Designing a minibinder against a helix-turn-helix protein

Target sequence: MLKTEQQVNVFSDEGDDTLGGRLSSARDAAGISTGSLANQLGVQEETVVAWESDRSEPRPSLLLDLAGIFGVSPIWLMTGAGEGPAEMTDERALEAVKIELSRLQSAYKDMGRLIEATNRQLEKLDYQLKLRNVGKGVAH

Starting binder: MSALQELLRALRSLRGVFRRNKRRFERFLSGRIGENRREELREIIDEFKEDLEELFEENPALAEFSDEFDEFMDELEEIV

This is the structural model for those sequences.
Amino acid sequence: MLKTEQQVNVFSDEGDDTLGGRLSSARDAAGISTGSLANQLGVQEETVVAWESDRSEPRPSLLLDLAGIFGVSPIWLMTGAGEGPAEMTDERALEAVKIELSRLQSAYKDMGRLIEATNRQLEKLDYQLKLRNVGKGVAH
Amino acid sequence: MSALQELLRALRSLRGVFRRNKRRFERFLSGRIGENRREELREIIDEFKEDLEELFEENPALAEFSDEFDEFMDELEEIV
Repeated sequence: MLKTEQQVNVFSDEGDDTLGGRLSSARDAAGISTGSLANQLGVQEETVVAWESDRSEPRPSLLLDLAGIFGVSPIWLMTGAGEGPAEMTDERALEAVKIELSRLQSAYKDMGRLIEATNRQLEKLDYQLKLRNVGKGVAH
Repeated sequence: MSALQELLRALRSLRGVFRRNKRRFERFLSGRIGENRREELREIIDEFKEDLEELFEENPALAEFSDEFDEFMDELEEIV
């Protein structure tokens, strides 16, 4: 189950375990571009990039807004404690599932058409090979 | 993690498997006819089936789609 004890503090050097790294990971998991996030917050895109590169930090009030936008725990965002971007409300998850099922249905239909085209190409190849075998027998 | 969130992650992974393998079929269809095309296609089909089997094993949330999965696997098998 979720561990509540602090594994590392904010200054631990465990790869992307910085505030900027967590911001980047959460934004990526939420499917939001840096430009779109900047628009939502009323800041410059360069400001978002600076946050994610650990060159600056968002104000504490913005951190709460960011956690809400990404659907993550504010404590995880600020400290790294707890579970990260997988935390999402059931209402958001249900909406995302509906969208994903629609996208998957389209992908399945596209794949079906490619499979049919592949079958036709194989049947042409089989027919061409049979004609070559008949031609070889007749020719000599 | 909630059941819906696990399903969402699994569905996104499944679409990724479809996208990766769609590109393999598109390259096959664009290629030259008259080579070892049947063997090349078998490799593509086998990789797709393996990708799908691994995904379904790793993601119990997809179990409600097992009938659709089995039908699709049968369709893939018929190509080879």

All structures and binding outcomes here were predicted by computation, with no experimental affinity data behind them.

1. The starting binder, serving as the current lead, received Met1Arg, Phe25Tyr and Phe48Leu. Met1 had no lasting target contact, both phenylalanines touched target Met111, and Phe25 also touched target Leu114. Swapping in all three left a much weaker predicted binder. No reliable bound structure emerged, so the loss could not be traced to one swap.

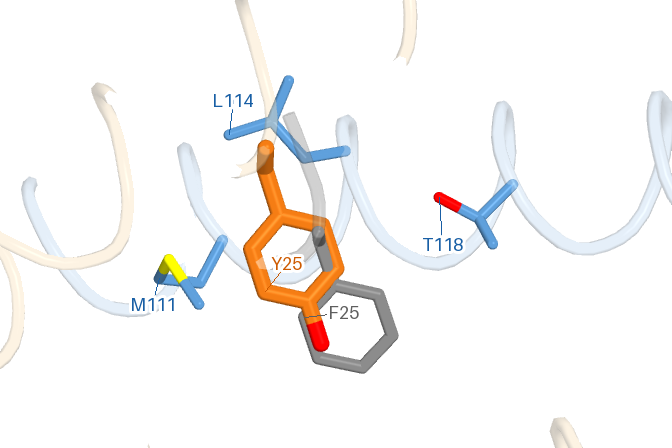
Phe25Tyr near target Met111, Leu114 and Thr118, with the old side chain gray, the new one orange and target residues blue. Throughout, dashed lines are the polar contacts of just the one model drawn; the text counts only contacts that most of the models share.

2. Phe48Tyr alone added a hydroxyl to the helix 2 ring that lay against target Met111. In terms of predicted binding, this was a step backward from the current lead. Tyr48 kept that contact, and binder Phe18 gained one with target Leu104. The contacts did not explain the loss, though a polar hydroxyl may suit this nonpolar spot poorly.

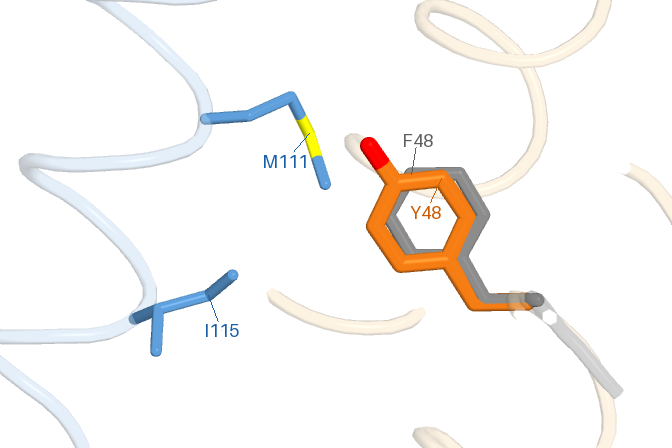
Phe48Tyr beside target Met111 and Ile115, with the old binder laid onto the new pose.

3. Next came Leu11Lys, Phe25Asn and Glu75Trp. Leu11 had rested against target Glu100 and Leu101, Phe25 covered target Met111 and Leu114, and Glu75 grazed target Tyr108. Following these swaps, the complex was predicted to be far less stable. The binder could not be placed with confidence, plausibly because two hydrophobic interface residues had become polar at once.

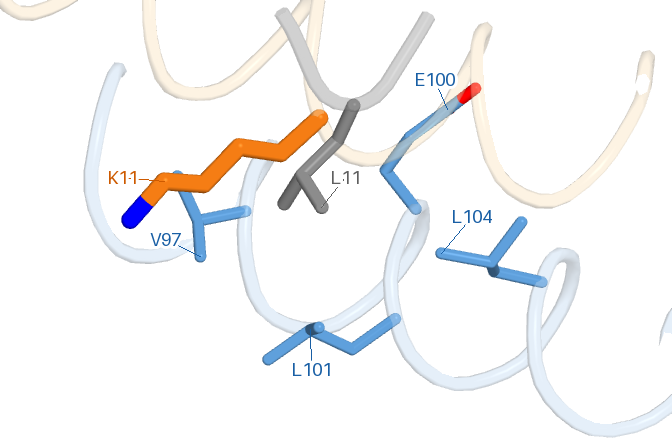
Leu11Lys near target Val97, Glu100, Leu101 and Leu104, laid onto the earlier design's pose.

4. This candidate combined Leu8Asn, Arg12Tyr and Phe28Tyr, all in helix 1. Leu8 had nestled among target Met88, Ala96, Val97 and Glu100, while Arg12 touched target Glu100 and Phe28 touched target Thr118. The predicted consequence for complex formation was a large loss. No trustworthy pose was found. Asparagine would cover the mostly nonpolar patch poorly, although its effect was not isolated.

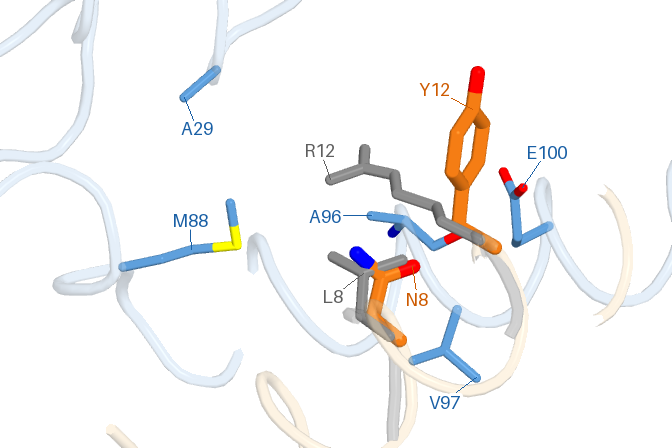
Arg12Tyr and Leu8Asn near target Met88, Ala96, Val97 and Glu100, laid onto the earlier design's pose.

5. Asn21Thr, Leu29Phe and Ile33Leu were tried together. Asn21 had brushed target Met111, Leu29 lay against target Ala117, Thr118 and Gln121, and loop residue Ile33 also touched that glutamine. Predicted target engagement was reduced relative to the current lead. Thr21 settled against Met111, but Phe29 traded Gln121 for target Leu114, Leu33 only grazed target Leu125, and binder Arg37 lost its hydrogen bond to Gln121. Letting go of Gln121 may have outweighed the new packing.

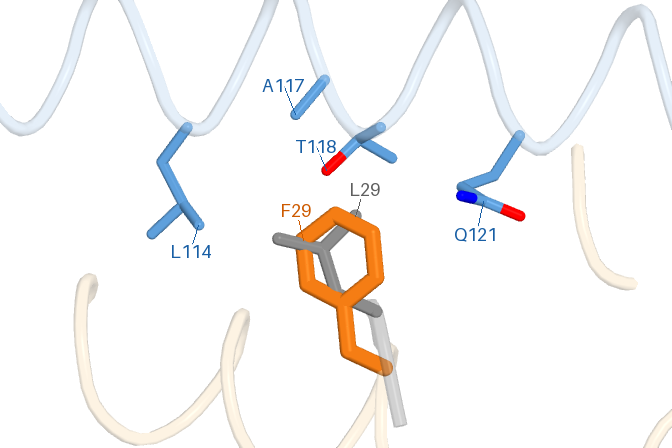
Leu29Phe beside target Leu114, Ala117, Thr118 and Gln121, with the old binder laid onto the new pose.

6. Leu8Tyr replaced the leucine seated among target Met88, Ala96, Val97 and Glu100. Swapping it in gave a stronger predicted binder, which became the current lead. Tyr8 kept those neighbors and hydrogen-bonded to target Asp28. The pose shifted: binder Leu4 left target Asp90, while binder Arg12 touched target Ser25 and hydrogen-bonded to target Ser24 and the Gly21 backbone. Tyrosine probably suited the site because its ring preserved the packing while its hydroxyl reached a second part of the target.

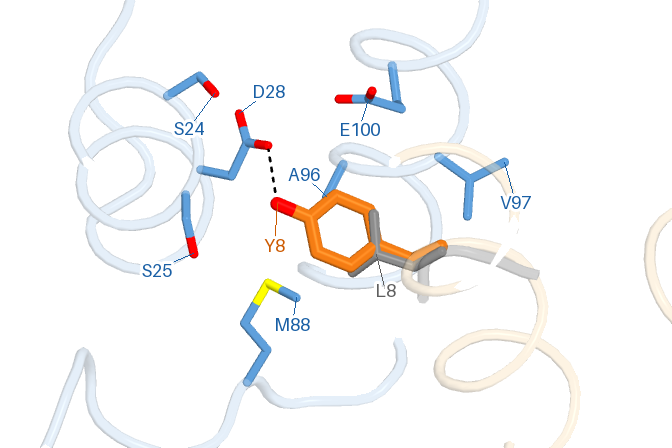
Leu8Tyr among target Asp28, Met88, Ala96, Val97 and Glu100, with the old binder laid onto the new pose.

7. Arg12Lys, Gly16Ala and Arg27Ala were added to the Tyr8 design. Besides its newly gained contacts, Arg12 had salt bridges to target Asp16 and Glu100. Gly16 skimmed target Glu14, and Arg27 had no steady partner. In terms of predicted binding, the set was a large improvement, and all three swaps passed into the current lead.

Lys12 gave up the salt bridges but kept the hydrogen bonds, added one to target Ser25 and touched target Gly15. Ala16 rested against Glu14, Ala27 made no steady contact, and binder Ser2 hydrogen-bonded to target Asp90. Lysine may have fitted the polar site better, and alanine favors a helix more than glycine does, but no swap could be credited individually.

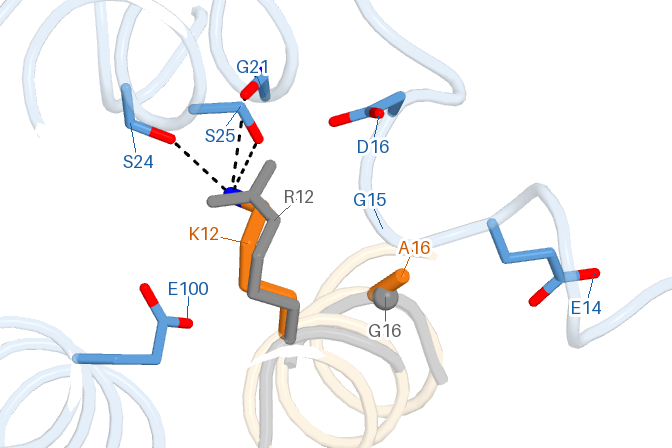
Arg12Lys and Gly16Ala near target Glu14, Gly15, Asp16, Gly21, Ser24, Ser25 and Glu100.

8. Phe25Met replaced the ring covering target Met111 and Leu114. Following this swap, the complex was predicted to be about equally stable, and the current lead stayed. Met25 touched target Leu114 and Thr118, binder Phe28 lost Thr118, and binder Glu35 gained a salt bridge to target Arg132. A flexible hydrophobic chain could apparently stand in for the ring.

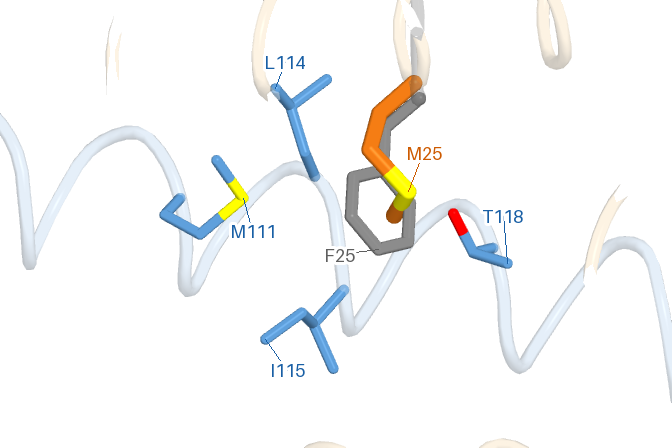
Phe25Met beside target Met111, Leu114, Ile115 and Thr118.

9. Ile33Arg changed the loop residue that now lay against target Leu125. The predicted consequence for complex formation was essentially no difference, so Ile33 was retained. Arg33 found no steady partner, while binder Arg9 formed a salt bridge with target Asp16 and binder Arg15 touched target Ala107. The loop contact was either minor or offset by these gains.

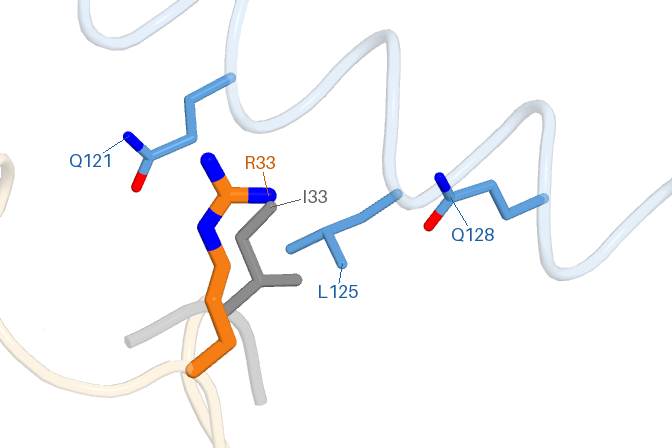
Ile33Arg near target Gln121, Leu125 and Gln128.

10. This candidate carried Arg15Trp, Glu54Asp and Phe72Tyr. Arg15 had a salt bridge to target Glu100, a hydrogen bond to target Ser24 and contact with target Arg103 and Leu104. Glu54 touched target Phe11, and Phe72 touched target Tyr108. Predicted target engagement fell far below that of the current lead. Trp15 kept only Arg103 and Leu104, Asp54 lost Phe11, and Tyr72 still met Tyr108. Losing the arginine's polar links was a likely contributor.

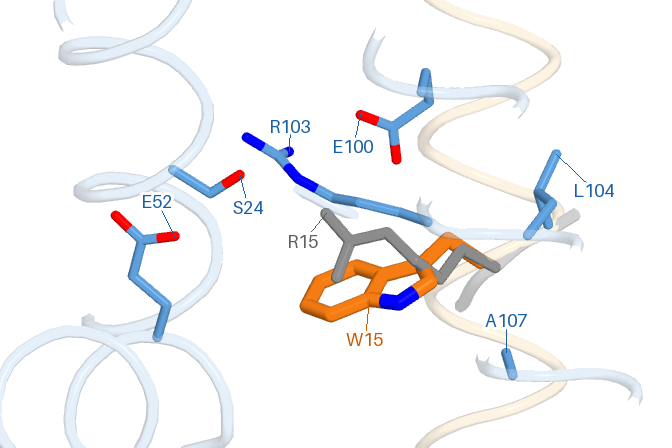
Arg15Trp near target Ser24, Glu100, Arg103 and Leu104.

11. Glu35Asp, Arg38Gly and Phe48Ile were made together. Glu35 had no steady contact, Arg38 lay against target Leu122 and paired with target Asp126, and Phe48 touched target Met111. Swapping in this set left a much weaker predicted binder. Asp35 remained unengaged, Gly38 lost the salt bridge and hardly reached Leu122, and Ile48 missed Met111. Helix 2 had probably lost too much of its grip, and glycine may also have loosened the helix.

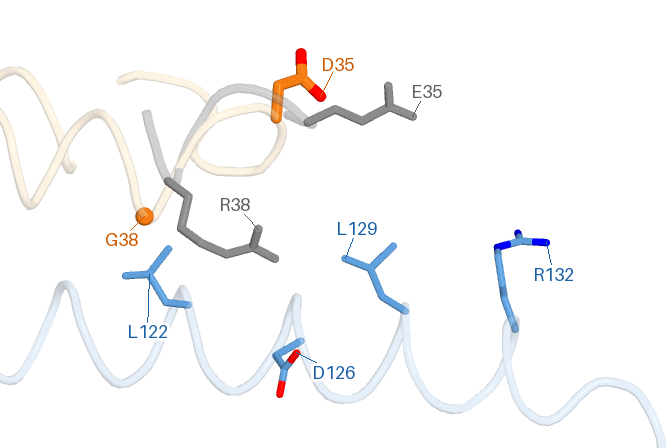
Arg38Gly and Glu35Asp near target Leu122, Asp126, Leu129 and Arg132.

12. Next were Ser2Asn, Gln5Tyr and Leu41Asp. Ser2 had hydrogen-bonded to target Asp90, Gln5 touched target Glu87 and bonded to the target's Met88 backbone, and Leu41 sat against target Thr118 and Leu122. In terms of predicted binding, this was a long step backward. Asn2 bonded to both Asp90 and the Met88 backbone, and Tyr5 lay against Glu87 and Met88, but Asp41 only brushed target Leu122 and Leu125. Placing a charge in a hydrophobic seam was the likeliest cost, though it was not tested alone.

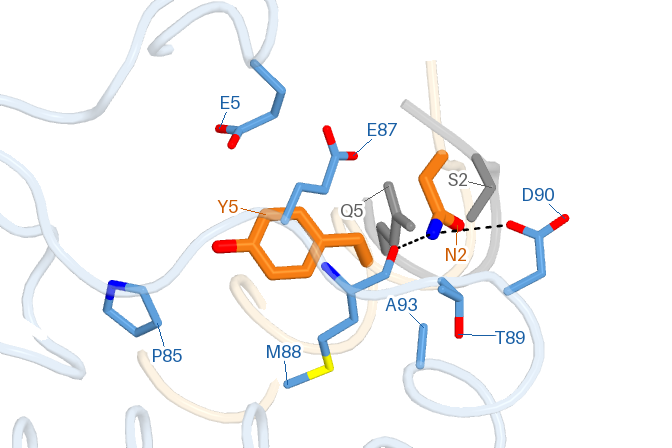
Gln5Tyr and Ser2Asn near target Glu87, Met88, Thr89 and Asp90.

13. Phe48Pro was another single swap of the ring touching target Met111. Following it, the complex was predicted to be far less stable. Pro48 made no steady target contact, and proline, lacking a backbone NH, probably disturbed helix 2 as well. Together with the other swaps here, this suggested a preference for a large, wholly nonpolar side chain on an intact helix.

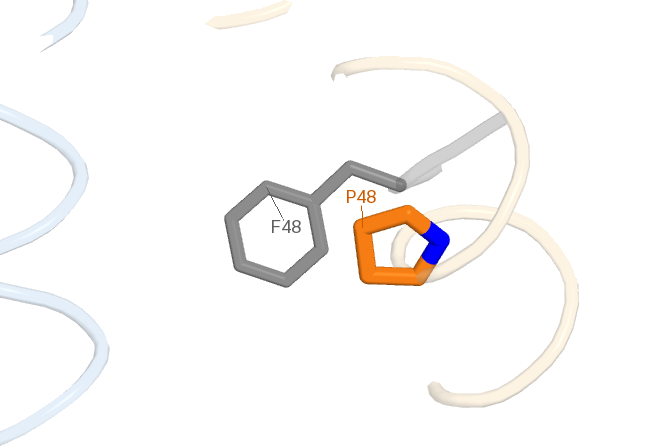
Phe48Pro, with the old binder laid onto the new pose and no target residue close enough to be drawn.

14. This candidate combined Arg19Lys, Arg20His and Leu41Phe. Arg19 had salt bridges to target Asp17 and Asp54 and touched target Thr18, Arg20 paired with target Glu14, and Leu41 met target Thr118 and Leu122. The predicted consequence for complex formation was a large loss. Lys19 kept only Asp54 and His20 had no steady partner, while Phe41 added target Ile115. The extra packing seemingly could not offset the lost charge pairs, or the ring itself fitted poorly.

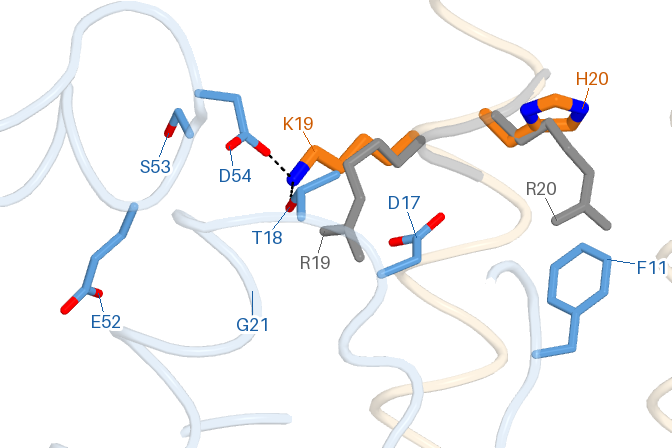
Arg19Lys and Arg20His near target Asp17, Thr18 and Asp54.

15. Arg19His alone replaced the arginine bridging target Asp17 and Asp54. Predicted target engagement was sharply reduced. His19 touched target Thr18 and Asp54 but formed no salt bridge, and binder Lys12 lost its hydrogen bonds to target Gly21 and Ser24. Shorter and mostly uncharged, histidine probably could not hold both aspartates, something lysine had also failed to do.

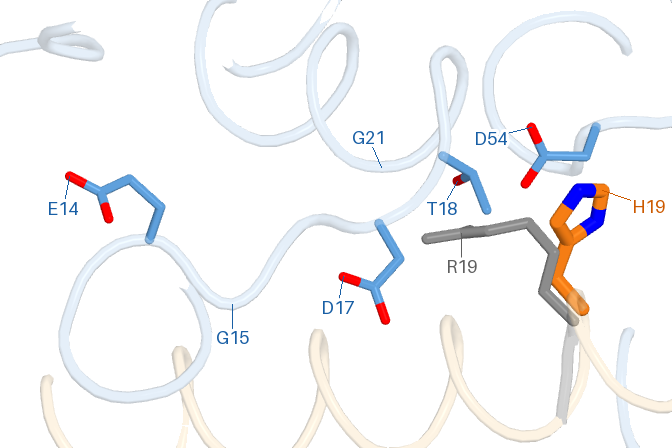
Arg19His near target Asp17, Thr18, Gly21 and Asp54.

16. Arg15His, Arg20Asn and Arg38Tyr replaced arginines that had salt bridges to target Glu100, Glu14 and Asp126, respectively. Swapping them in left a much weaker predicted binder. His15 hydrogen-bonded to Glu100, Asn20 bonded to the target backbone at Phe11 and Ser12, and Tyr38 grazed target Leu122. Binder Arg19 also lost its bridge to target Asp17. Neutral hydrogen bonds appeared to be poor substitutes for charge pairs on this acidic surface.

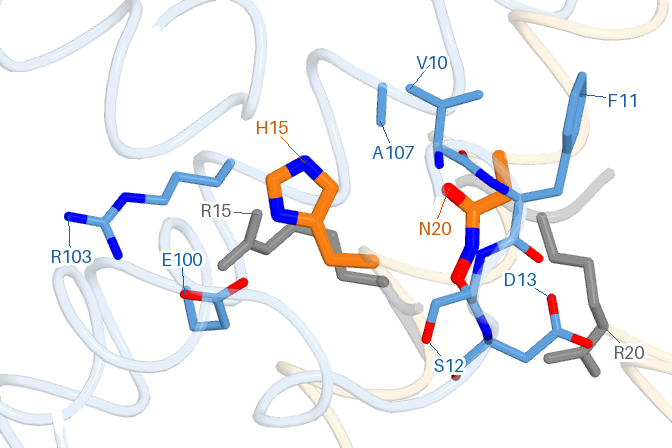
Arg15His and Arg20Asn near target Phe11, Ser12, Glu100 and Arg103.

17. Tyr8Leu restored the original residue where tyrosine had bonded to target Asp28 and lain among target Met88, Ala96, Val97 and Glu100. In terms of predicted binding, this was a large step backward. Leu8 lost Asp28 while keeping the other neighbors, and hydrogen bonds from binder Lys12 to target Gly21 and binder Arg15 to target Ser24 also disappeared. Tyrosine therefore seemed to support the nearby polar network as well as its own bond.

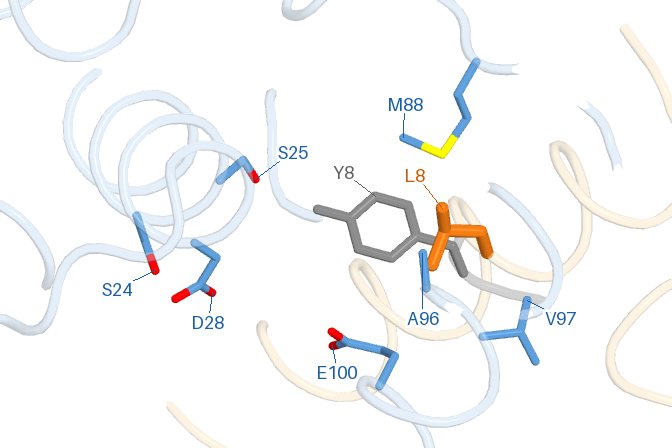
Tyr8Leu among target Asp28, Met88, Ala96, Val97 and Glu100.

The best design overall was candidate 7, carrying Leu8Tyr, Arg12Lys, Gly16Ala and Arg27Ala. It had a confidently modelled interface and was predicted to bind far better than the starting binder.

Final binder: MSALQELYRALKSLRAVFRRNKRRFEAFLSGRIGENRREELREIIDEFKEDLEELFEENPALAEFSDEFDEFMDELEEIV

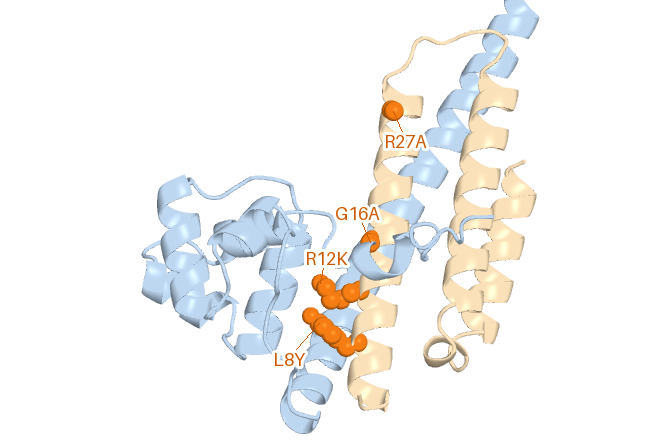
The whole final complex, with the target pale blue, the binder pale orange and side chains that differ from the start shown as orange spheres.

The predictions favored a binder that laid hydrophobic residues along the target's long helix, from Leu94 to Leu125. Binder Leu11, Phe18, Phe25, Leu29, Leu41 and Phe48 were part of this seam. Position 48 preferred phenylalanine to tyrosine or proline, whereas position 25 accepted methionine and loop position 33 tolerated arginine.

They also favored polar links to the target's N-terminal region and acidic side chains. The clearest cases, each tested alone, were tyrosine at binder position 8, reaching target Asp28, and arginine at binder position 19, spanning target Asp17 and Asp54. Combined swaps gave less direct support for Lys12 with Ala16 on the binder, and for its arginines at 15, 20 and 38, facing target Glu100, Glu14 and Asp126. The changes to avoid, on these predictions, were polar or charged groups in the hydrophobic seam, helix-breaking residues in helix 2, and neutral replacements for the salt-bridging arginines at 15, 19, 20 and 38.